Mutating an antibody Fv against a Thermofilum winged helix protein

The target is a winged helix-turn-helix domain-containing protein from Thermofilum, possibly just one domain of it: MSRKTKKEEPRSQPAADLTRFFAQPPEQPAVSQPLLSEEIERAVLNYIRRKGRVAKSELYKWSKDSGIKPAAFYNAVTSLLSKGLISRSFDPEKEEYIFSAK

The starting Fv, with VH and VL each numbered sequentially, is: VH: EVQLQQSGAELARPGASVKLSCKASGYDFTKYWMQWVKQRPGQGLEWIGAIYPKTGSTRYIQNFKGKATLTADKSSSTAYMQLSSLASEDSAVYYCARGKFDGGLYQNLYWGQGTSVTVSS VL: DIVMTQSPASLSMAIGEKVTIRCITSTDVFGDVNWYQQKPGEPPKLLISEPYLRGPGVPSRFSSSGYGTDFVFTIENMLSEDVADYYCLQFGNEYRTFGGGTKLEIK

In silico complex, binder last:
């Protein structure tokens, strides 16, 4: 047996906690998680539109400064990409994704 | 396909310098960072730095500033790393690896086969 | 420099068991973490990037997750061919930092 002393490994690994960030609406069904997710998505889209082009690192910093949790940010960007509302390119010299509004 | 062919093993004395090479093929050498990684025998991976061949821009982790010097020759699609003032702790296998992402959804990180450097005192 | 703390340093698992390896970064790197497998005498091989995208030909039993500073790599069904050293790598800034590695062995 290896020296694994954490027999009670964290029951909630970071991956397991993603459902709490995303699927845990508040006690007010009329203001549910889908409504909050749409507001975050709109805010991210508006920021990208204002910038025209923005590096992922700058966009993420702005999202943190705006109180958007990492999982919500990831989901918002993914949703905007799948809807075709933003595009993503890669700047090989900066080694960064660049987001642009469509 | 992407290939990175590294130069052969080096045996050196303390205080000497060696220059390792990494010849790239199968892609546009100028458009991707070339990274360098050190691995001492039985030890983990240690990132050294990277060079962007189009501009010659370099990045170095602090521990390797002054130890490693990265250059690139665009005409031969070859990246170089010079290790100076060799000491026993510089004995390791050194890898080149093509930096990240060539436009797909996956990050492709291609590795050379490694070059062994042995510094005997 | 961003420090990567990888645990455990070694792990012995039976075939069919779930393998869990964790990396913690000293600074928020969002999801800019890759996982590599290395077998003796070979260069490392990319398994998972960013941390949800499997590399080409990588089986679905390999997965990872995490955001910010806390990242987890999982093998759901350990096979004998999974015996290797495993490394996380952060690329959240212009530099890179590997975790210290995890040696995975068959129990």
């Amino acid at each position: 047996m290896s020296r694994k002393t954490k027999k009670e490994e964290p029951r909630s690994q970071p991956a397991a906690d993603l459902t709490r960030f995303f699927a845990q609406p508040p006690e007010q069904p009329a203001v549910s998680q889908p409504l909050l997710s749409e507001e975050i998505e709109r805010a991210v889209l508006n920021y990208i539109r204002r910038k025209g082009r923005v590096a992922k690192s700058e966009l993420y910093k702005w999202s943190k400064d705006s109180g958007i949790k990492p999982a919500a940010f990831y989901n918002a960007v993914t949703s905007l990409l799948s809807k075709g509302l933003i595009s993503r390119s890669f700047d090989p010299e900066k080694e960064e994704y660049i987001f642009s509004a469509k | 396909e992407v290939q990175l062919q590294q130069s052969g093993a080096e045996l050196a004395r303390p205080g000497a310098s060696v220059k390792l090479s990494c010849k790239a093929s199968g892609y546009d050498f100028t458009k991707y960072w070339m990274q360098w990684v050190k691995q001492r025998p039985g030890q983990g991976l240690e990132w050294i730095g990277a060079i962007y061949p189009k501009t010659g821009s370099t990045r170095y982790i602090q521990n390797f500033k002054g130890k490693a010097t990265l250059t690139a020759d665009k005409s031969s699609s070859t990246a170089y790393m010079q290790l100076s003032s060799l000491a026993s702790e510089d004995s390791a296998v050194y890898y080149c690896a093509r930096g990240k992402f060539d436009g797909g959804l996956y990050q492709n990180l291609y590795w050379g086969q490694g070059t062994s450097v042995t510094v005997s005192s | 420099d961003i420090v990567m703390t990888q645990s455990p340093a070694s792990l012995s698992m039976a075939i069919g068991e779930k393998v869990t390896i964790r990396c913690i970064t000293s600074t928020d790197v969002f999801g800019d973490v890759n996982w590599y497998q290395q077998k003796p005498g070979e260069p490392p091989k990319l398994l998972i990037s960013e941390p949800y995208l499997r590399g080409p030909g990588v089986p679905s039993r390999f997965s990872s997750s995490g955001y910010g500073t806390d990242f987890v790599f999982t093998i759901e069904n350990m096979l004998s061919e999974d015996v290797a050293d495993y490394y996380c790598l952060q690329f959240g800034n212009e530099y890179r930092t590997f975790g210290g590695g995890t040696k995975l062995e068959i129990k």

All structures and effects on binding described here are computed, and none has been measured.

The first design mutates VH CDR-H2, with T to I at position 55 and S to G at position 57. VH T55 hydrogen bonds to the target's loop residue E93, which VH S57 only grazes. The pair is predicted to destabilize the complex greatly, and no reliable pose emerges. Losing both hydroxyls beside a carboxylate may contribute, as may a more flexible loop. The starting Fv remains the current lead.

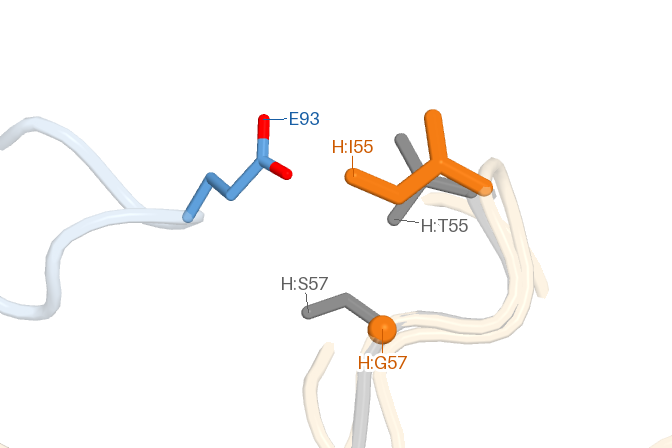
VH T55I and S57G, overlaid on the earlier pose near target E93, with old side chains gray, new ones orange and target residues blue. The close-ups each come from a single predicted structure, whose polar contacts are dashed; a bond that most other predictions lack is treated as absent in the text.

Next come T to A at VH position 55, the partner of target E93, and F to W at VL position 30. VL F30, in CDR-L1, rests against the target's helical residues K56, Y60, F73 and Y74. This design is predicted to destabilize the complex and is dropped. Its placement is uncertain, but tryptophan may be too bulky for that site, and alanine cannot form the side-chain hydrogen bond.

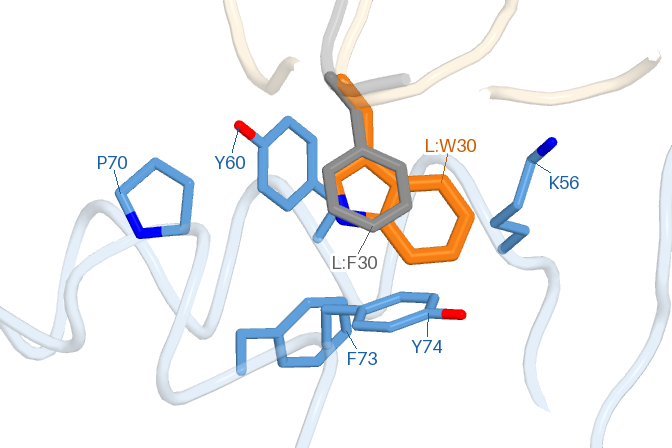
VL F30W among target K56, Y60, P70, F73 and Y74.

Two VH mutations follow, Y to N at position 52 and K to D at position 100. VH Y52 lies against target P92 and E93, while VH K100 has no lasting contact. The prediction is a large destabilization, with no dependable structure. Asparagine gives up a ring suited to covering proline, and the charge reversal could separately disturb CDR-H3.

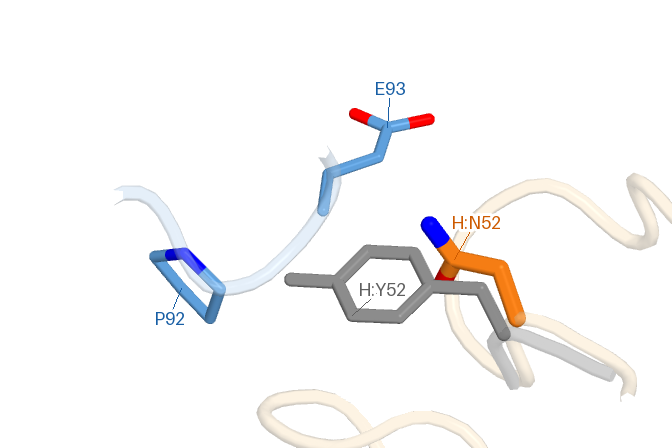
VH Y52N, overlaid on the earlier pose beside target P92 and E93.

Another design tries Y to F at VH position 52, over target P92 and E93, with L to F at VH position 105, where the leucine just brushes target R88. Together they are predicted to destabilize the complex. The pose shifts, with VH F52 keeping the tyrosine's partners and VH F105 meeting target L81. These contacts do not explain the loss, and the lead stands.

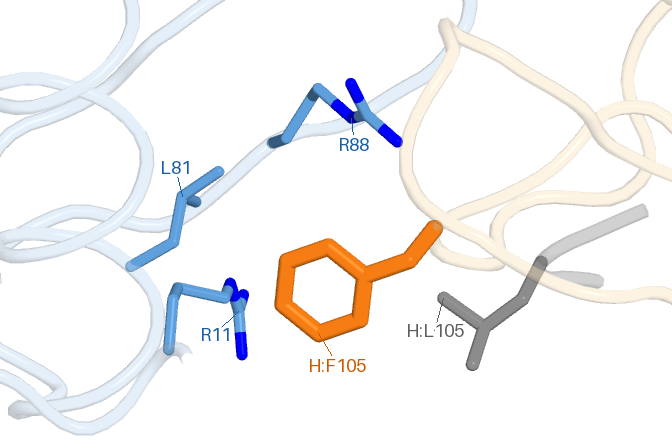
VH L105F with target R11, L81 and R88.

Y to W at VH position 52, the ring on target P92 and E93, is then paired with D to N at VL position 28. VL D28 hydrogen bonds to target Y60, forms a salt bridge with target K64 and lies against both. Strong destabilization is predicted, and the Fv finds no convincing placement. Asparagine keeps the shape of aspartate without its charge, so the missing salt bridge is a plausible cause, though the larger VH ring may also fit poorly.

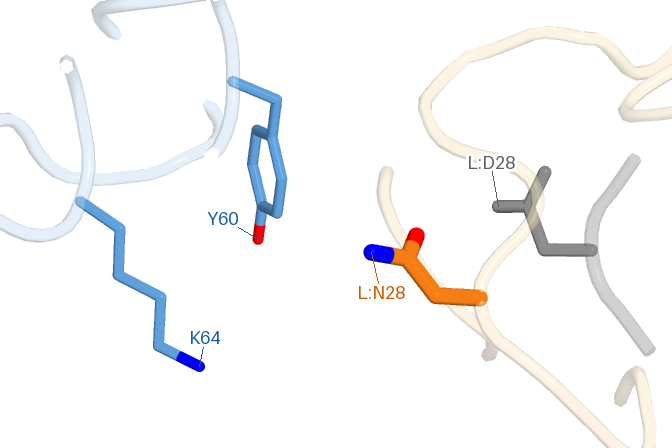
VL D28N beside target Y60 and K64.

The next design has T to H at VH position 55 and Y to L at VL position 52. The threonine bonds to target E93, and the CDR-L2 tyrosine skims target L18. Predicted stability is essentially unchanged, so the lead is kept. In a shifted pose, VH H55 only grazes E93, VH R59 loses its bond to the E93 backbone, and VL L52 settles on target Y74. Either the new packing offsets the lost bonds or those bonds are worth little.

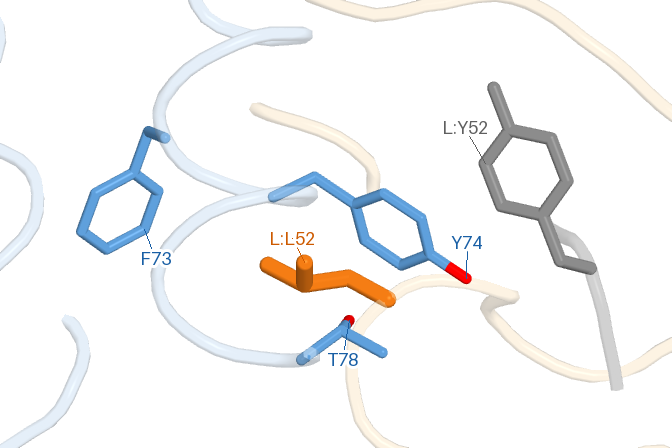
VL Y52L near target F73, Y74 and T78, with the old binder overlaid on the new pose.

Y to S at VH position 52 comes with D to V at VL position 28. The old residues cover target P92 and E93 and bond to target Y60 and K64, respectively. This combination is predicted to destabilize the complex severely, leaving no trustworthy pose. Serine offers little packing surface and valine has no polar group for the tyrosine or lysine, so both ends of the interface probably suffer.

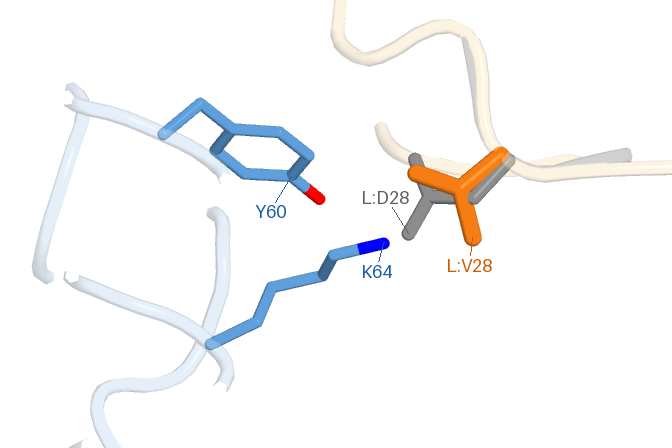
VL D28V, overlaid on the earlier pose beside target Y60 and K64.

The following mutations are F to Y at VH position 101, whose ring meets F90 on a target strand, and Y to R at VL position 52, which lightly touches target L18. They are predicted to stabilize the complex, and this design becomes the current lead. VH Y101 now only brushes F90, and VL R52 has no consistent partner, but the pose shifts and brings VL P51 onto target Y74. The gain may come from this reseating, since neither new side chain's contacts account for it.

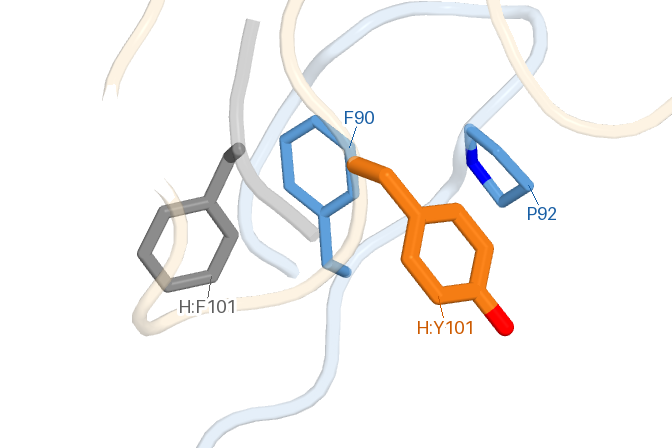
VH F101Y near target F90 and P92, with the old binder overlaid on the new pose.

On this lead, VL receives F to L at position 30 and R to G at position 96. VL F30 contacts target K56, Y60, F73 and Y74, and VL R96, in CDR-L3, forms a salt bridge with target E95. The result is a large predicted destabilization without a reliable pose. Leucine probably matches the aromatic patch less well, and glycine removes a complementary charge, but their effects cannot be separated.

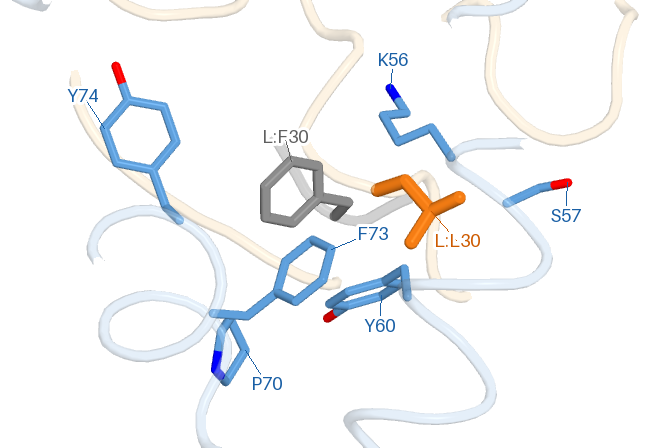
VL F30L, overlaid on the earlier pose among target K56, S57, Y60, P70, F73 and Y74.

In VH, T to R at position 55 is combined with K to V at position 100. In the current lead, VH T55 touches and hydrogen bonds to target E93, and VH K100 leans on target F90. The design is predicted to destabilize the complex. VH R55 does form a salt bridge with E93, but VH V100 has no steady contact, and the shifted pose takes VL P51 off target Y74. The new ion pair apparently fails to repay the lost packing.

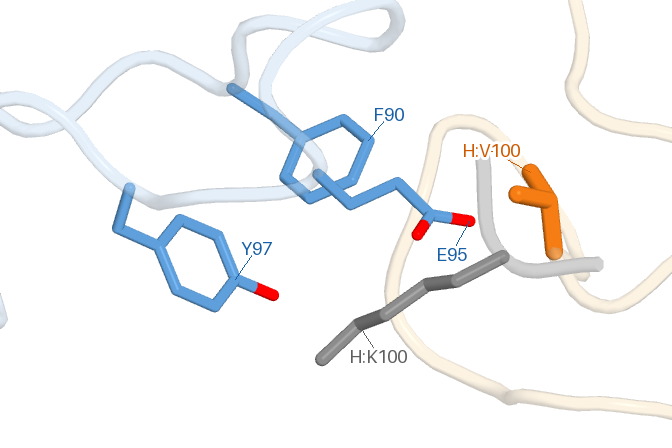
VH K100V near target F90, E95 and Y97.

Neighbouring CDR-H3 residues change next, G to Y at VH position 104 and L to F at VH position 105. Neither has a steady target contact in the current lead. The prediction is that they stabilize the complex, and the design takes over as lead. VH Y104 nestles against target A16, F22, A23 and R88 and hydrogen bonds to the backbone of target D17. VH F105 lies on target F90 and E95 and makes a backbone hydrogen bond with target Y97.

As the pose shifts, the VH G103 backbone bonds to target R88 and VL F30 picks up target F21 and F22, while VH T55 loses its bond to target E93 and VL P51 leaves target Y74. The new rings seem to join the target's N-terminal loop and its strands into one binding surface. VH F105 also appeared in an earlier design predicted to destabilize the complex, so its value may depend on the accompanying mutations.

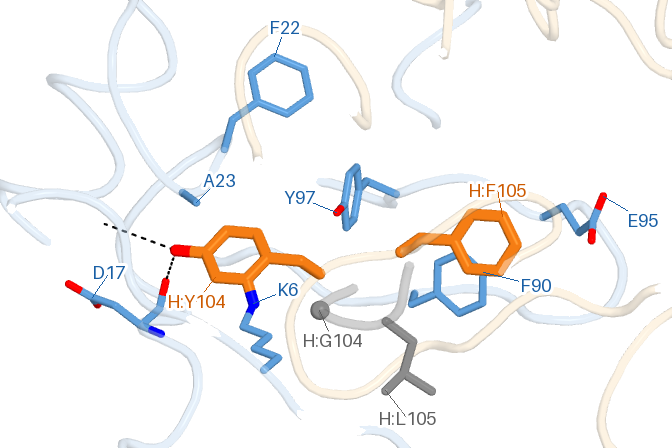
VH G104Y and L105F with target K6, D17, F22, A23, F90, E95 and Y97, with the old binder overlaid on the new pose.

From here, VH takes Y to L at position 52, which sits on target P92 and E93, and L to A at position 109, which has no regular contact. A large destabilization is predicted. VH L52 retains only E93, and the pose moves. VH Y32, K54 and Y101 gain contacts with target P92, E93 and S89, respectively, but VH W33 stops packing on E93, and VH G103 and Y104 lose their hydrogen bonds. The tyrosine may help position the whole VH, although the alanine could also unsettle CDR-H3.

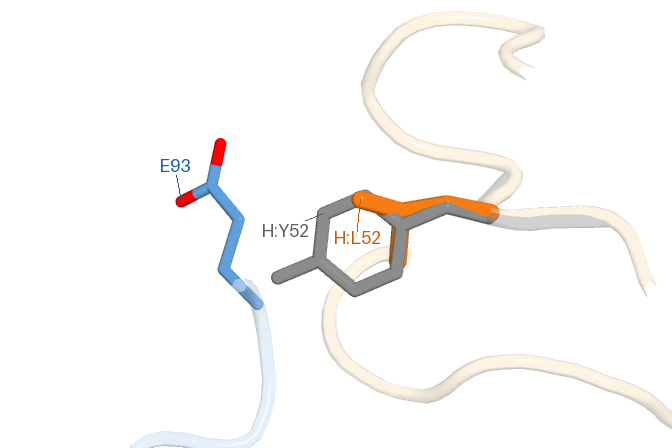
VH Y52L beside target E93, with the old binder overlaid on the new pose.

D to T at VH position 28, in CDR-H1, is tried with N to S at VL position 93, in CDR-L3. Neither residue consistently touches the target. They are predicted to leave stability about where it was, and are not carried forward. The pose shifts, but the replacements also make no steady contact, which probably explains the tolerance.

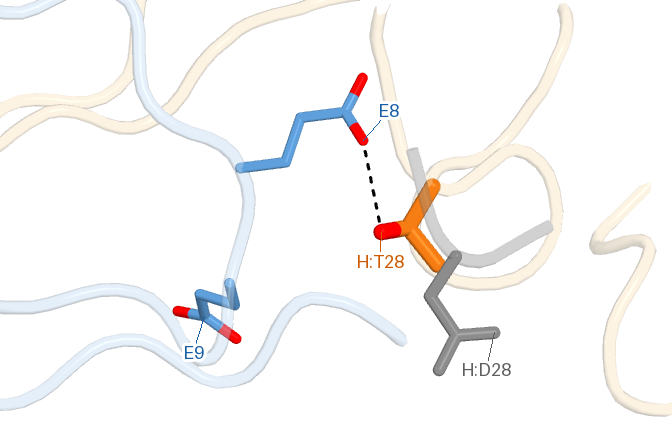
VH D28T with target E8 and E9.

K to G at VH position 31 accompanies V to I at VL position 33. The lysine grazes target P92, and the valine has no lasting contact. The predicted effect is neutral, and the lead stays. The new residues engage the target no more than the old ones, while a shift costs VH Y104 its contacts with target A16, D17 and F22. Those particular contacts may therefore be dispensable.

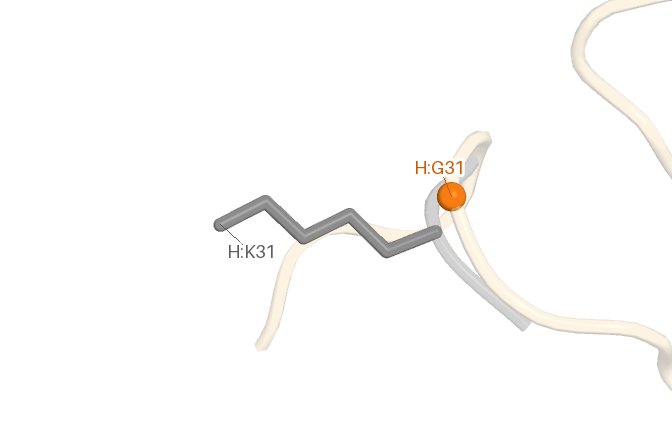
VH K31G, with no target residue close enough to be drawn.

Another pair is G to L at VH position 103 and D to W at VL position 28. The glycine's backbone bonds to target R88, and the aspartate engages target Y60 and K64. These mutations are predicted to destabilize the complex heavily, and no credible pose results. Leucine may crowd the loop's approach to the strand, while tryptophan, like the other replacements for VL D28, cannot form the salt bridge.

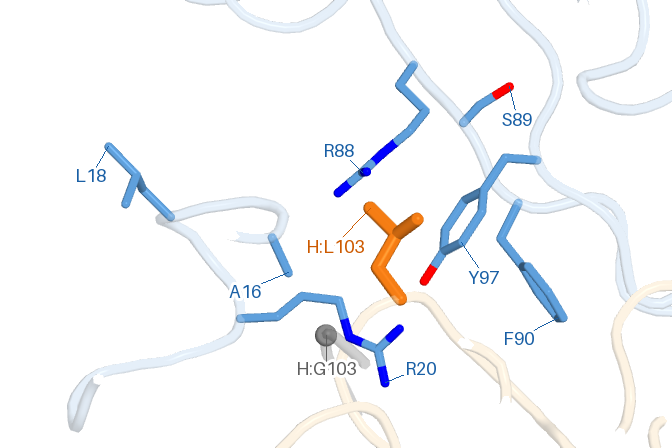
VH G103L among target A16, L18, R20, R88, S89, F90 and Y97.

S to K at VH position 57 is combined with E to F at VL position 50. The serine skims target E93, and the glutamate rests on target F22. Here the complex is predicted to be greatly destabilized. The Fv adopts a different pose, with VL F50 on target Y74 and VH K57 lacking a steady partner. The ring may be unable to fit where the glutamate did.

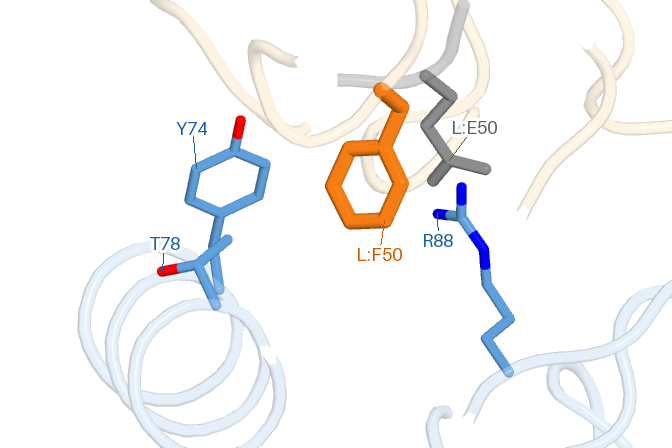
VL E50F near target Y74, T78 and R88, with the old binder overlaid on the new pose.

The best design overall carries VH Y101, Y104 and F105 and VL R52. It is predicted to form a far more stable complex than the starting Fv, with moderate confidence in the interface.

Its sequence is: VH: EVQLQQSGAELARPGASVKLSCKASGYDFTKYWMQWVKQRPGQGLEWIGAIYPKTGSTRYIQNFKGKATLTADKSSSTAYMQLSSLASEDSAVYYCARGKYDGYFYQNLYWGQGTSVTVSS VL: DIVMTQSPASLSMAIGEKVTIRCITSTDVFGDVNWYQQKPGEPPKLLISEPRLRGPGVPSRFSSSGYGTDFVFTIENMLSEDVADYYCLQFGNEYRTFGGGTKLEIK

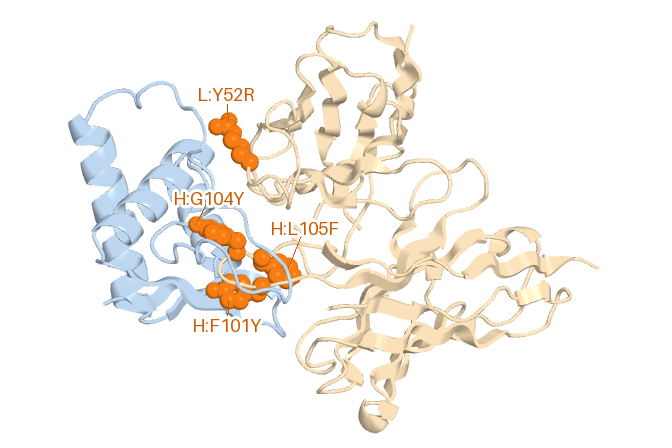
The final complex, with the target pale blue, the Fv pale orange and side chains that differ from the start as orange spheres.

The predictions favor an aromatic CDR-H3 on this target. VH Y101 and F105 cover target F90, VH Y104 reaches target R88 and the loop around F22, and VH G103 bonds to R88 through its backbone. VH W33 and Y52 hold the target's P92 and E93 loop. On the helices, VL F30 sits against target K56, Y60, P70 and F73, along with the loop's F21 and F22, and framework VL Y67 covers target P70, A71 and Y74. VL E50, R52 and L53 rest on target F22, P26 and A23, respectively. Complementary charges complete the modelled interface, with VL D28 at target K64, VL D32 at target K56 and VL R96 at target E95.

The predictions argue against replacing VH Y52, resizing VL F30, removing the charge of VL D28 or R96, and adding bulk at VH position 103 or VL position 50. An extra salt bridge to target E93 does not ensure a predicted gain. Because every mutation came paired with another, these are tendencies, and no single position's share is established.